Stepwise substitutions in a nanobody against a Filimonas protein

The target is a carboxypeptidase regulatory-like domain-containing protein from Filimonas.

Target sequence: MIMSITDSYRFVPYTIKGSVVAASDQRPLEKVYVSAVMGEEEALTDKNGNFELHTWQHLPITVQVVHADFVSEKVVLTDVSEKQVFRLRKK

Starting nanobody (VHH), numbered sequentially rather than by an antibody scheme: QVQLQESGGGLVQPGGSLRLSCAASGDVSSVVVLGWYRQSPGKQRELVATILSDGSTNHVYSVKGRFTISRENAKNAWYLQMNSLKPEDTGVYYCHAFGYSGVRSWGQGTQVTVSS

A model of the two together, with the target as the first chain:
């Protein structure tokens, strides 16, 4: 299996692109904390709910998604080639 | 804006313990993550532990089981309890806050020296 050798010798980080929306009405959520490694690989969503996160983690990658007004989520990604959409439920 | 000040560093023998404090003032409610970082002589600053506003924590492998990050909401303070200290834990320890409203701030650092 070539995937494990390629992943083990990766010399650039994965780029995870996506958006965060409210689960109830799909409205974009600004200032959501998104992290693969807390304190190091982290971002906040912009006014359109979009984020870009760079990670040296090997797949599968667990991403933490946190906003003060919403239930925190941990999302496990097995592929990062596509844009992600994370949905948060209101507290 | 958040202002951070570390305290609690000092000289300790191997196997000893220290408790570091990070006191915060200003827009503390905007802090989403507080991290402890350290910089050993001749090395780059590295993450030690983090705590999120929801209470979840992460500790790097080299300190897991020995160090514990925590928060005391009533005092706007975070702590790093360091047990079973080793000479390789020597360095300057910094707290760092990241969060809403442009919060991104470092403390000034506190020296920890583990030496017999």
């Amino acid at each position: 299996m070539i995937m494990s050798i390629t992943d083990s010798y990766r010399f650039v980080p994965y780029t995870i692109k996506g958006s965060v929306v409210a689960a109830s009405d799909q409205r974009p959520l600004e200032k959501v904390y998104v992290s693969a490694v807390m304190g190091e690989e982290e971002a906040l969503t912009d006014k359109n709910g979009n984020f870009e996160l760079h990670t040296w983690q090997h797949l599968p990658i667990t991403v933490q998604v946190v906003h003060a007004d919403f239930v925190s989520e941990k999302v496990v990604l097995t592929d990062v080639s596509e844009k992600q959409v994370f949905r948060l439920r209101k507290k | 804006q958040v202002q951070l000040q570390e305290s609690g560093g000092g000289l300790v023998q191997p196997g000893g313990s220290l408790r570091l404090s990070c006191a915060a003032s200003g827009d503390v409610s905007s802090v989403v993550v507080l991290g402890w970082y350290r910089q050993s002589p001749g090395k780059q600053r590295e993450l030690v532990a983090t705590i999120l506003s929801d209470g979840s924590t992460n500790h790097v492998y080299s300190v897991k089981g020995r160090f514990t990050i925590s928060r005391e909401n009533a005092k706007n303070a975070w702590y790093l309890q360091m047990n079973s200290l080793k000479p390789e834990d020597t360095g300057v320890y910094y707290c760092h806050a990241f969060g809403y409203s442009g919060v991104r701030s470092w403390g000034q650092g506190t020296q920890v020296t583990v030496s017999s």

All structures and binding effects described here are computed predictions, not experimental findings.

Step 1. If D54->N is made in CDR2, the variant is predicted to match the parent (the best design so far) as a binder. Aspartate and asparagine both hydrogen-bond to target S72, which suggests that this bond does not need a negative charge. Elsewhere, binder N58 loses its contact with target M38 at no evident cost. The starting design remains the parent.

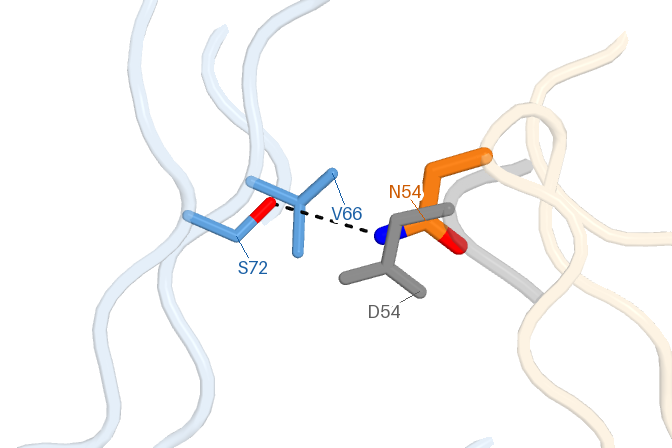
D54->N beside target V66 and S72, with the old side chain in gray, the new one in orange and target residues in blue. Dashes in these pictures mark polar contacts in a single prediction; only those that persist from model to model count as bonds in the text.

Step 2. The predicted effect of T50->D, in CDR2, is to reduce binding sharply relative to the parent. T50 rests against target M38, whereas the aspartate variant cannot be placed on the target with confidence. A likely reason is the cost of stripping water from a carboxylate next to a nonpolar methionine. T50 is kept.

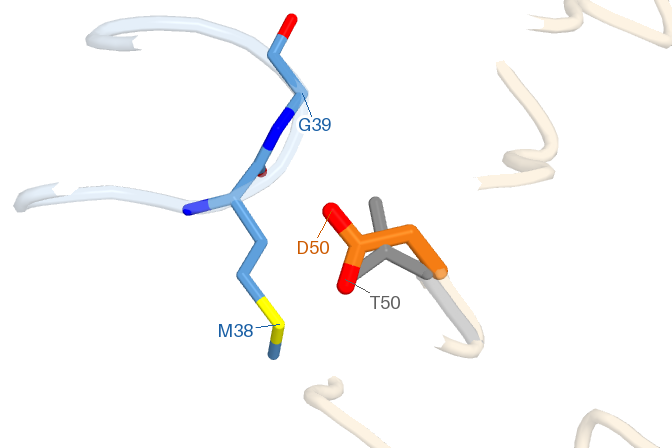
T50->D laid onto the parent's pose, with target M38 and G39.

Step 3. With V32->N in CDR1, the modelled complex seems far more loosely bound than the parent's. Valine lies against target Y33, and no reliable binding mode emerges once it is replaced. Asparagine is similar in size, so its polar amide is the probable mismatch with the aromatic ring. The substitution is dropped.

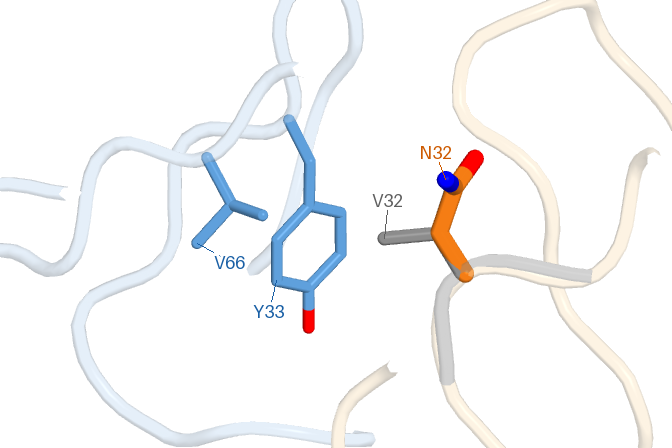
V32->N superimposed on the parent's pose, with target Y33 and V66.

Step 4. Prediction places V33->I, in CDR1, about level with the parent. Binder V33 packs against target Y33, and isoleucine keeps that contact while also reaching target M38. There appears to be room for a slightly larger nonpolar side chain, but the added contact brings no clear benefit, and valine stays.

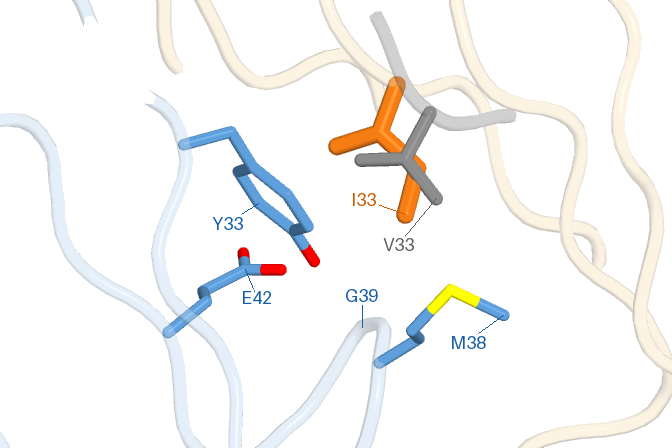
V33->I among target Y33, M38, G39 and E42.

Step 5. If F98->S is made in CDR3, the parent is expected to be the better binder by a wide margin. The phenyl ring of F98 spans target Y33, E42 and L44, all on strands. A small polar serine could cover little of that surface, which may be why the variant has no well-defined position on the target. F98 is retained.

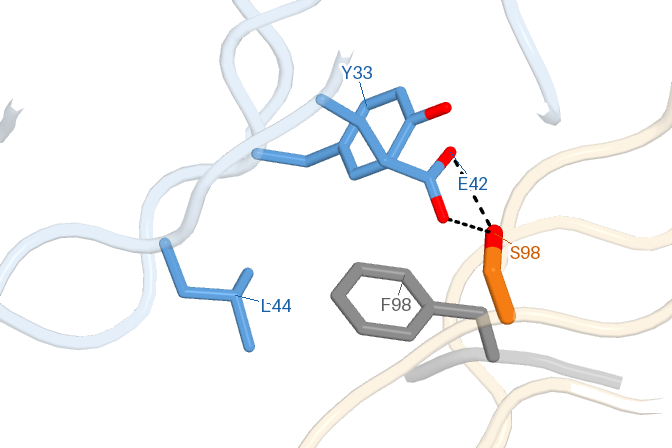
F98->S with target Y33, E42 and L44.

Step 6. What S53->F in CDR2 does to predicted binding is improve it over the parent. Serine only grazes target V66, while phenylalanine packs against V66 and the adjoining target loop residues H67 and A68. The ring plausibly helps by covering surface that serine leaves open.

Other contacts shift as well. Binder L52 now reaches target V66, and binder R104 in CDR3 forms a salt bridge with target E42. Binder N58 leaves target M38, and binder Y100 loses its hydrogen bond to the backbone of target A68. The gain may therefore reflect this rearrangement along with the ring's own packing. The F53 variant becomes the parent.

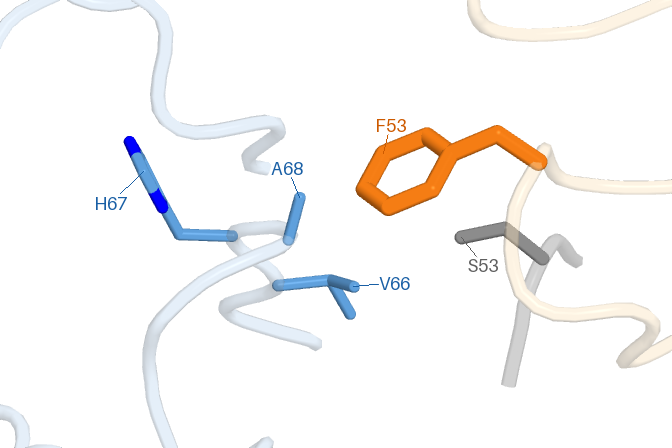
S53->F with target V66, H67 and A68.

Step 7. With V32->Q, the computed complex seems more loosely bound than the new parent's. The contact between valine and target Y33 disappears, and the longer glutamine merely brushes target K31. As with asparagine, an amide appears to be a poor replacement for a compact nonpolar group beside the ring. The parent is unchanged.

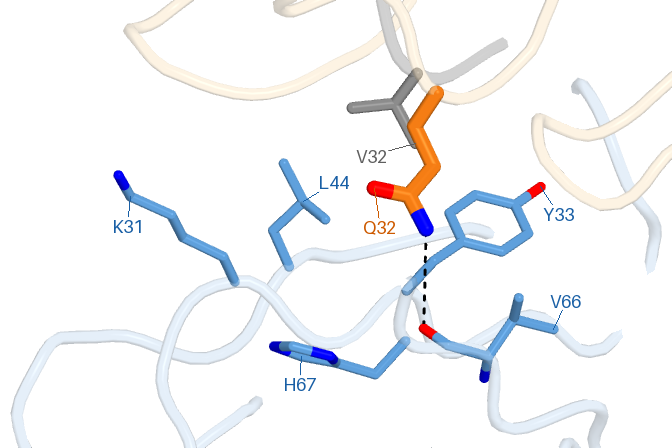
V32->Q with target K31, Y33, L44, V66 and H67.

Step 8. Modelling of T50->R together with L52->Q, both in CDR2, places the variant far below the parent. In the parent, T50 contacts target M38, and L52 sits against target Y33, M38 and V66. The variant yields no trustworthy pose. A bulky cation and a polar amide could each disturb this largely nonpolar patch, but their effects cannot be separated here. Neither is carried forward.

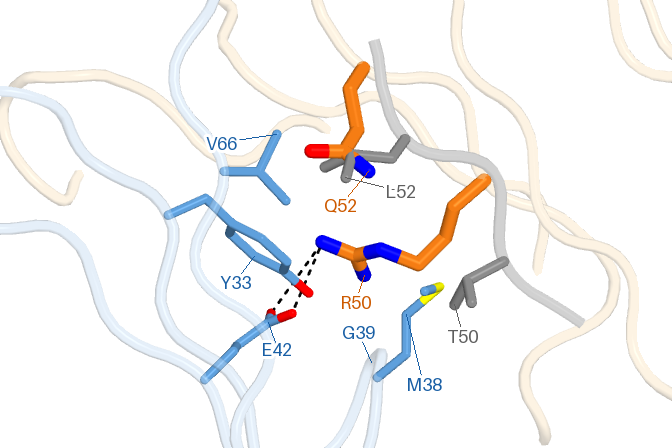
T50->R and L52->Q with target Y33, M38, G39, E42 and V66.

Step 9. If D54->S in CDR2 and Y100->V in CDR3 are made together, the parent is predicted to remain the better binder. In this parent, D54 makes only marginal contact with target V66 and S72, as does Y100 with target K31 and L44. In the variant, S54 packs against target A68 and V100 against target K31. These closer contacts do not explain the decline, and neither substitution can be singled out. Both are discarded.

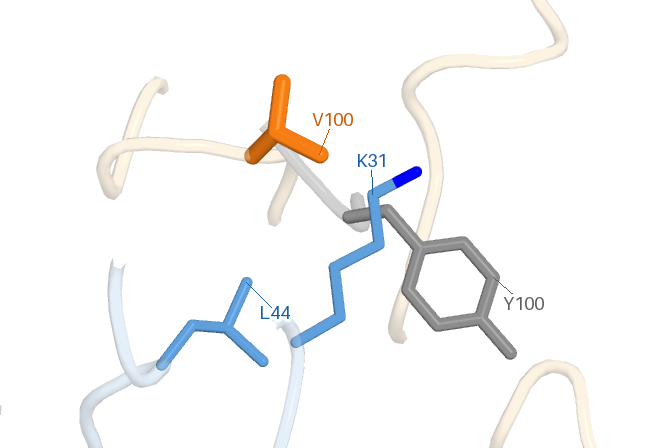
Y100->V with target K31 and L44.

Step 10. The computed effect of F53->L with Y100->W, relative to the parent, is essentially nil. Leucine gives up the hold that F53 has on target V66, H67 and A68, keeping only a light touch on V66. Tryptophan, replacing a tyrosine that skims target K31 and L44, takes over that same V66, H67 and A68 patch. A gain in CDR3 may thus offset a loss in CDR2, although neither substitution is tested alone. The parent keeps F53 and Y100.

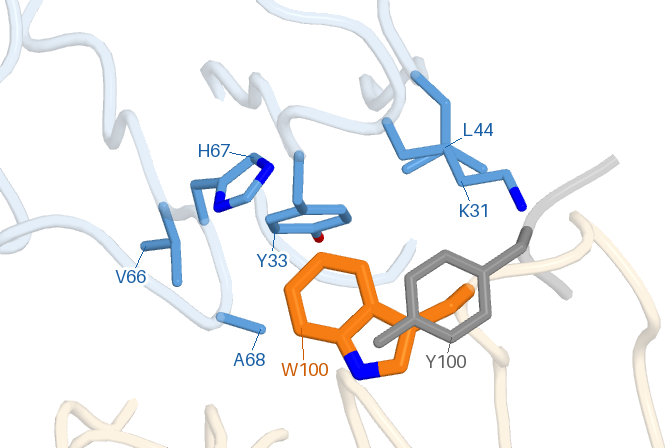
Y100->W with target K31, Y33, L44, V66, H67 and A68.

Step 11. With G99->L in CDR3, the modelled complex seems more tightly bound than the parent's. Glycine and leucine each make only glancing contact with target L44, so direct packing does not account for the gain. One possibility is that replacing a flexible glycine steadies the loop next to binder F98. The variant, carrying F53 and L99, becomes the parent.

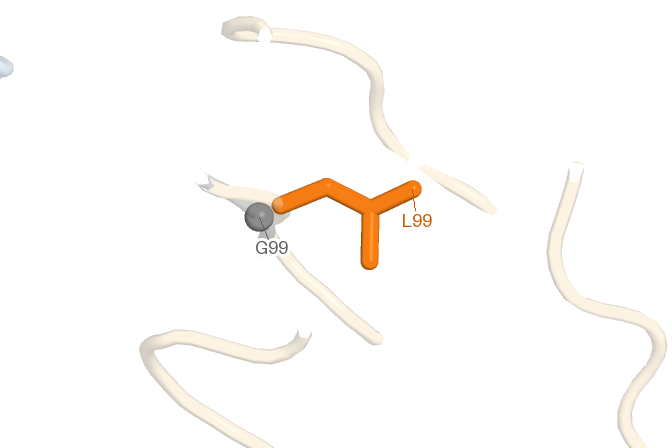
G99->L, with no target residue close enough to be drawn.

Step 12. Prediction puts L52->E far below the parent. Leucine is nestled against target Y33, M38 and V66, and with glutamate the binder finds no convincing placement. Because this substitution is made alone, it shows that position 52 is sensitive in its own right, presumably because a charge is costly to bury among these side chains. L52 stays.

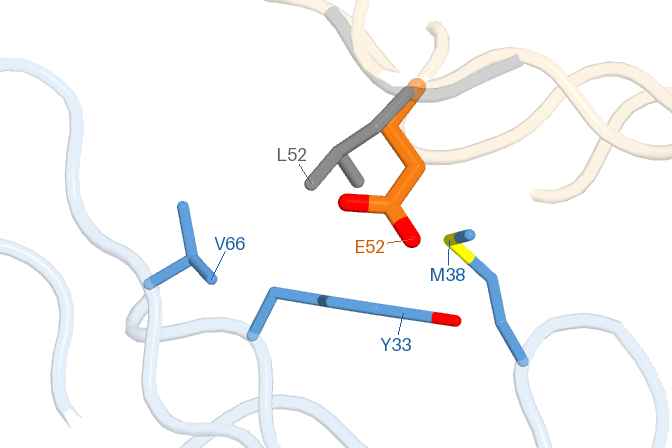
L52->E laid onto the parent's pose, with target Y33, M38 and V66.

Step 13. If L52->K is made instead, the parent is expected to be much the better binder. Lysine also leaves the pose unresolved, where leucine has defined contacts with target Y33, M38 and V66. Since both signs of charge fare badly, the patch appears to call for a nonpolar partner. The substitution is not adopted.

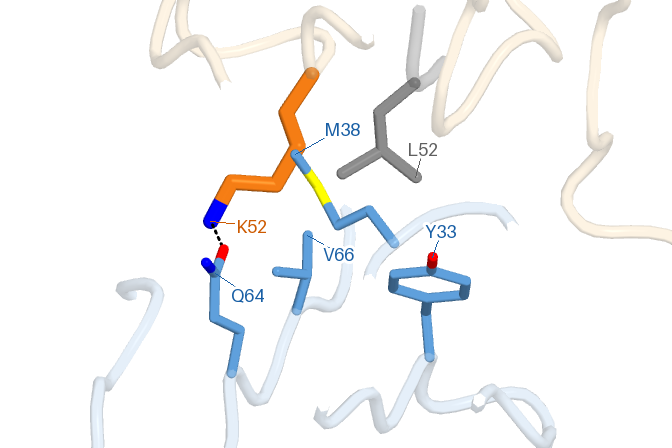
L52->K with target Y33, M38, Q64 and V66.

Step 14. What V32->S does to predicted binding is reduce it relative to the parent. Serine contacts target L44 in place of the target Y33 that valine meets. Asparagine, glutamine and serine differ in length, yet each falls below its parent, which points to nonpolar packing on the tyrosine as the useful feature of this position. V32 is kept.

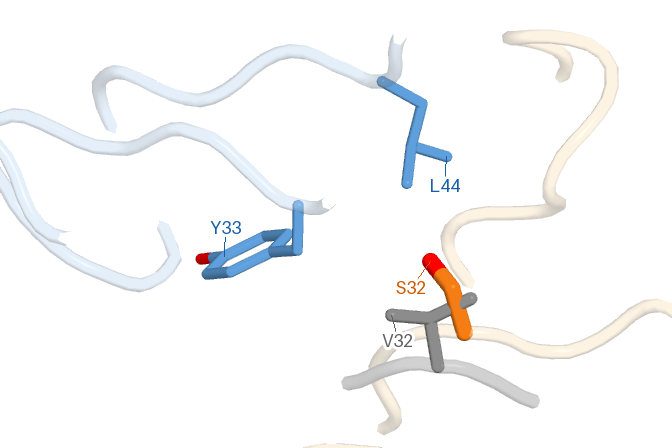
V32->S with target Y33 and L44.

Step 15. With F98->S, now made in the parent carrying F53 and L99, the computed complex seems far more loosely bound. Removing the ring that lies across target Y33, E42 and L44 again leaves no dependable binding mode. The gains at binder positions 53 and 99 evidently do not make up for this loss, and F98 remains.

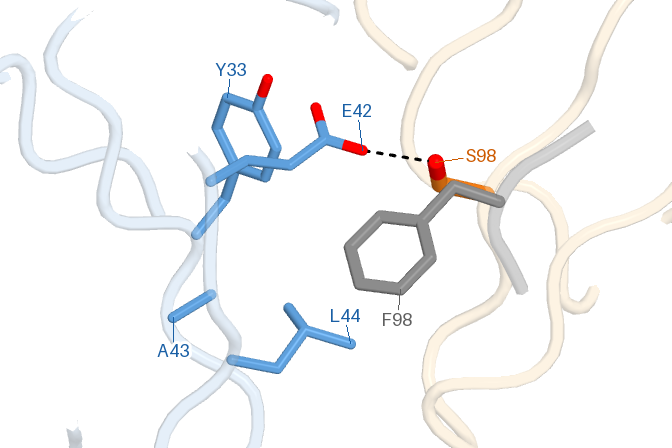
F98->S with target Y33, E42, A43 and L44.

Step 16. Modelling of Y100->R places it far below the parent. In the current parent, Y100 packs against target K31, whereas arginine makes only faint contact with target K31 and L44. An aromatic ring can lie along the hydrocarbon stem of a lysine, while arginine brings a like charge close to it. Repulsion is thus a plausible cause of so large a drop. The parent is retained.

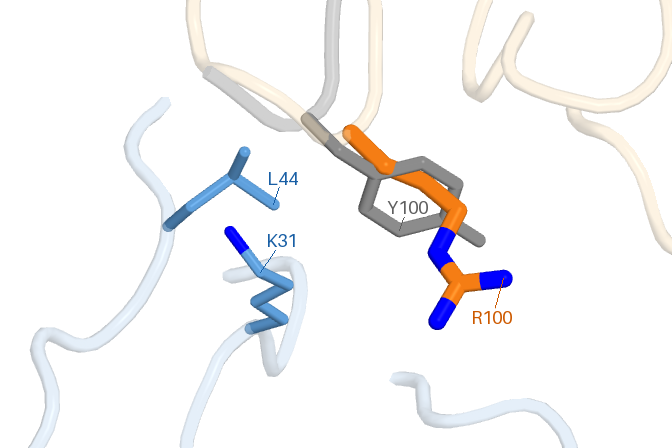
Y100->R with target K31 and L44.

Step 17. If L99->E is made, the variant is predicted to bind about as well as the parent. Glutamate, like leucine, scarcely reaches target L44. That such different side chains perform alike fits the idea that the earlier gain at this position comes from removing glycine rather than from adding a hydrophobic group. L99 is kept.

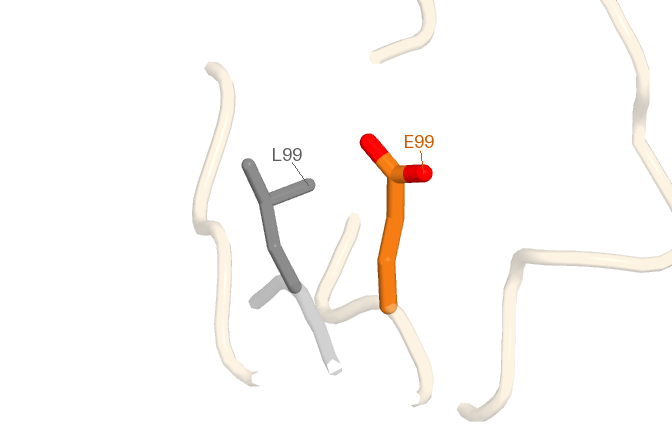
L99->E, with no target residue near enough to be shown.

Step 18. The predicted effect of Y100->F with G102->N, both in CDR3, is to improve binding over the parent. Y100 packs against target K31, while F100 only skims target K31 and L44, and binder position 102 just grazes target L44 before and after. The contacts do not explain the gain. Losing the tyrosine hydroxyl or replacing another glycine might contribute, but neither substitution is isolated. Both are carried forward.

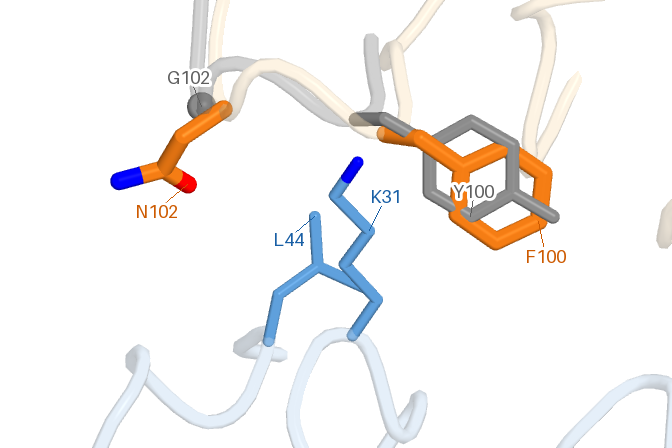
Y100->F and G102->N with target K31 and L44.

The best design overall carries S53->F, G99->L, Y100->F and G102->N. It is predicted to bind far better than the starting nanobody, and its interface is modelled with confidence.

Final sequence: QVQLQESGGGLVQPGGSLRLSCAASGDVSSVVVLGWYRQSPGKQRELVATILFDGSTNHVYSVKGRFTISRENAKNAWYLQMNSLKPEDTGVYYCHAFLFSNVRSWGQGTQVTVSS

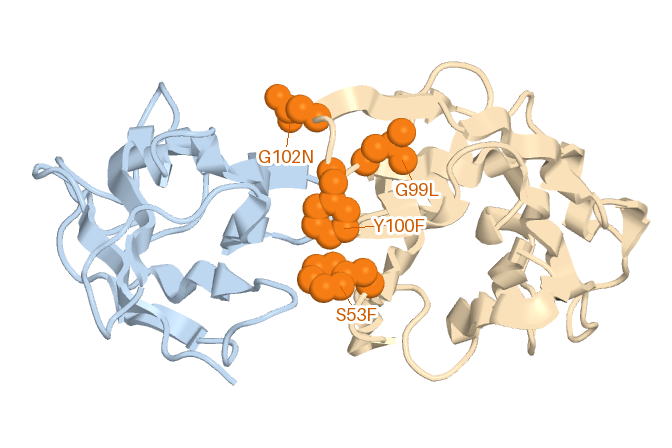
The whole final complex, with the target in pale blue, the binder in pale orange and the side chains that differ from the start as orange spheres.

The predictions favor a binder that covers target Y33, M38 and V66 with nonpolar side chains. Binder V32 and V33 supply compact aliphatic groups against target Y33, with isoleucine tolerated at binder position 33. Binder L52 bridges target Y33, M38 and V66, and a small uncharged T50 sits beside the methionine. Aromatic rings extend this core, with binder F98 across target Y33, E42 and L44, and binder F53 on target V66, H67 and A68.

Around the core, binder R104 forms a salt bridge with target E42. From the nanobody framework, Y37 hydrogen-bonds to the backbone of target G39 and L47 rests on target E40. These positions are never varied, so their importance is untested. In CDR3, the predictions favor leucine or glutamate over glycine at 99 and an uncharged aromatic residue at 100, where the benefit of F100 is seen only together with N102.

The substitutions to avoid, by these predictions, are those that bring a charge of either sign to binder position 52, aspartate to 50, a polar side chain to 32, serine to 98 or arginine to 100. Added contacts alone do not guarantee a predicted gain, whereas every polar or charged replacement tried in the core lowers predicted binding.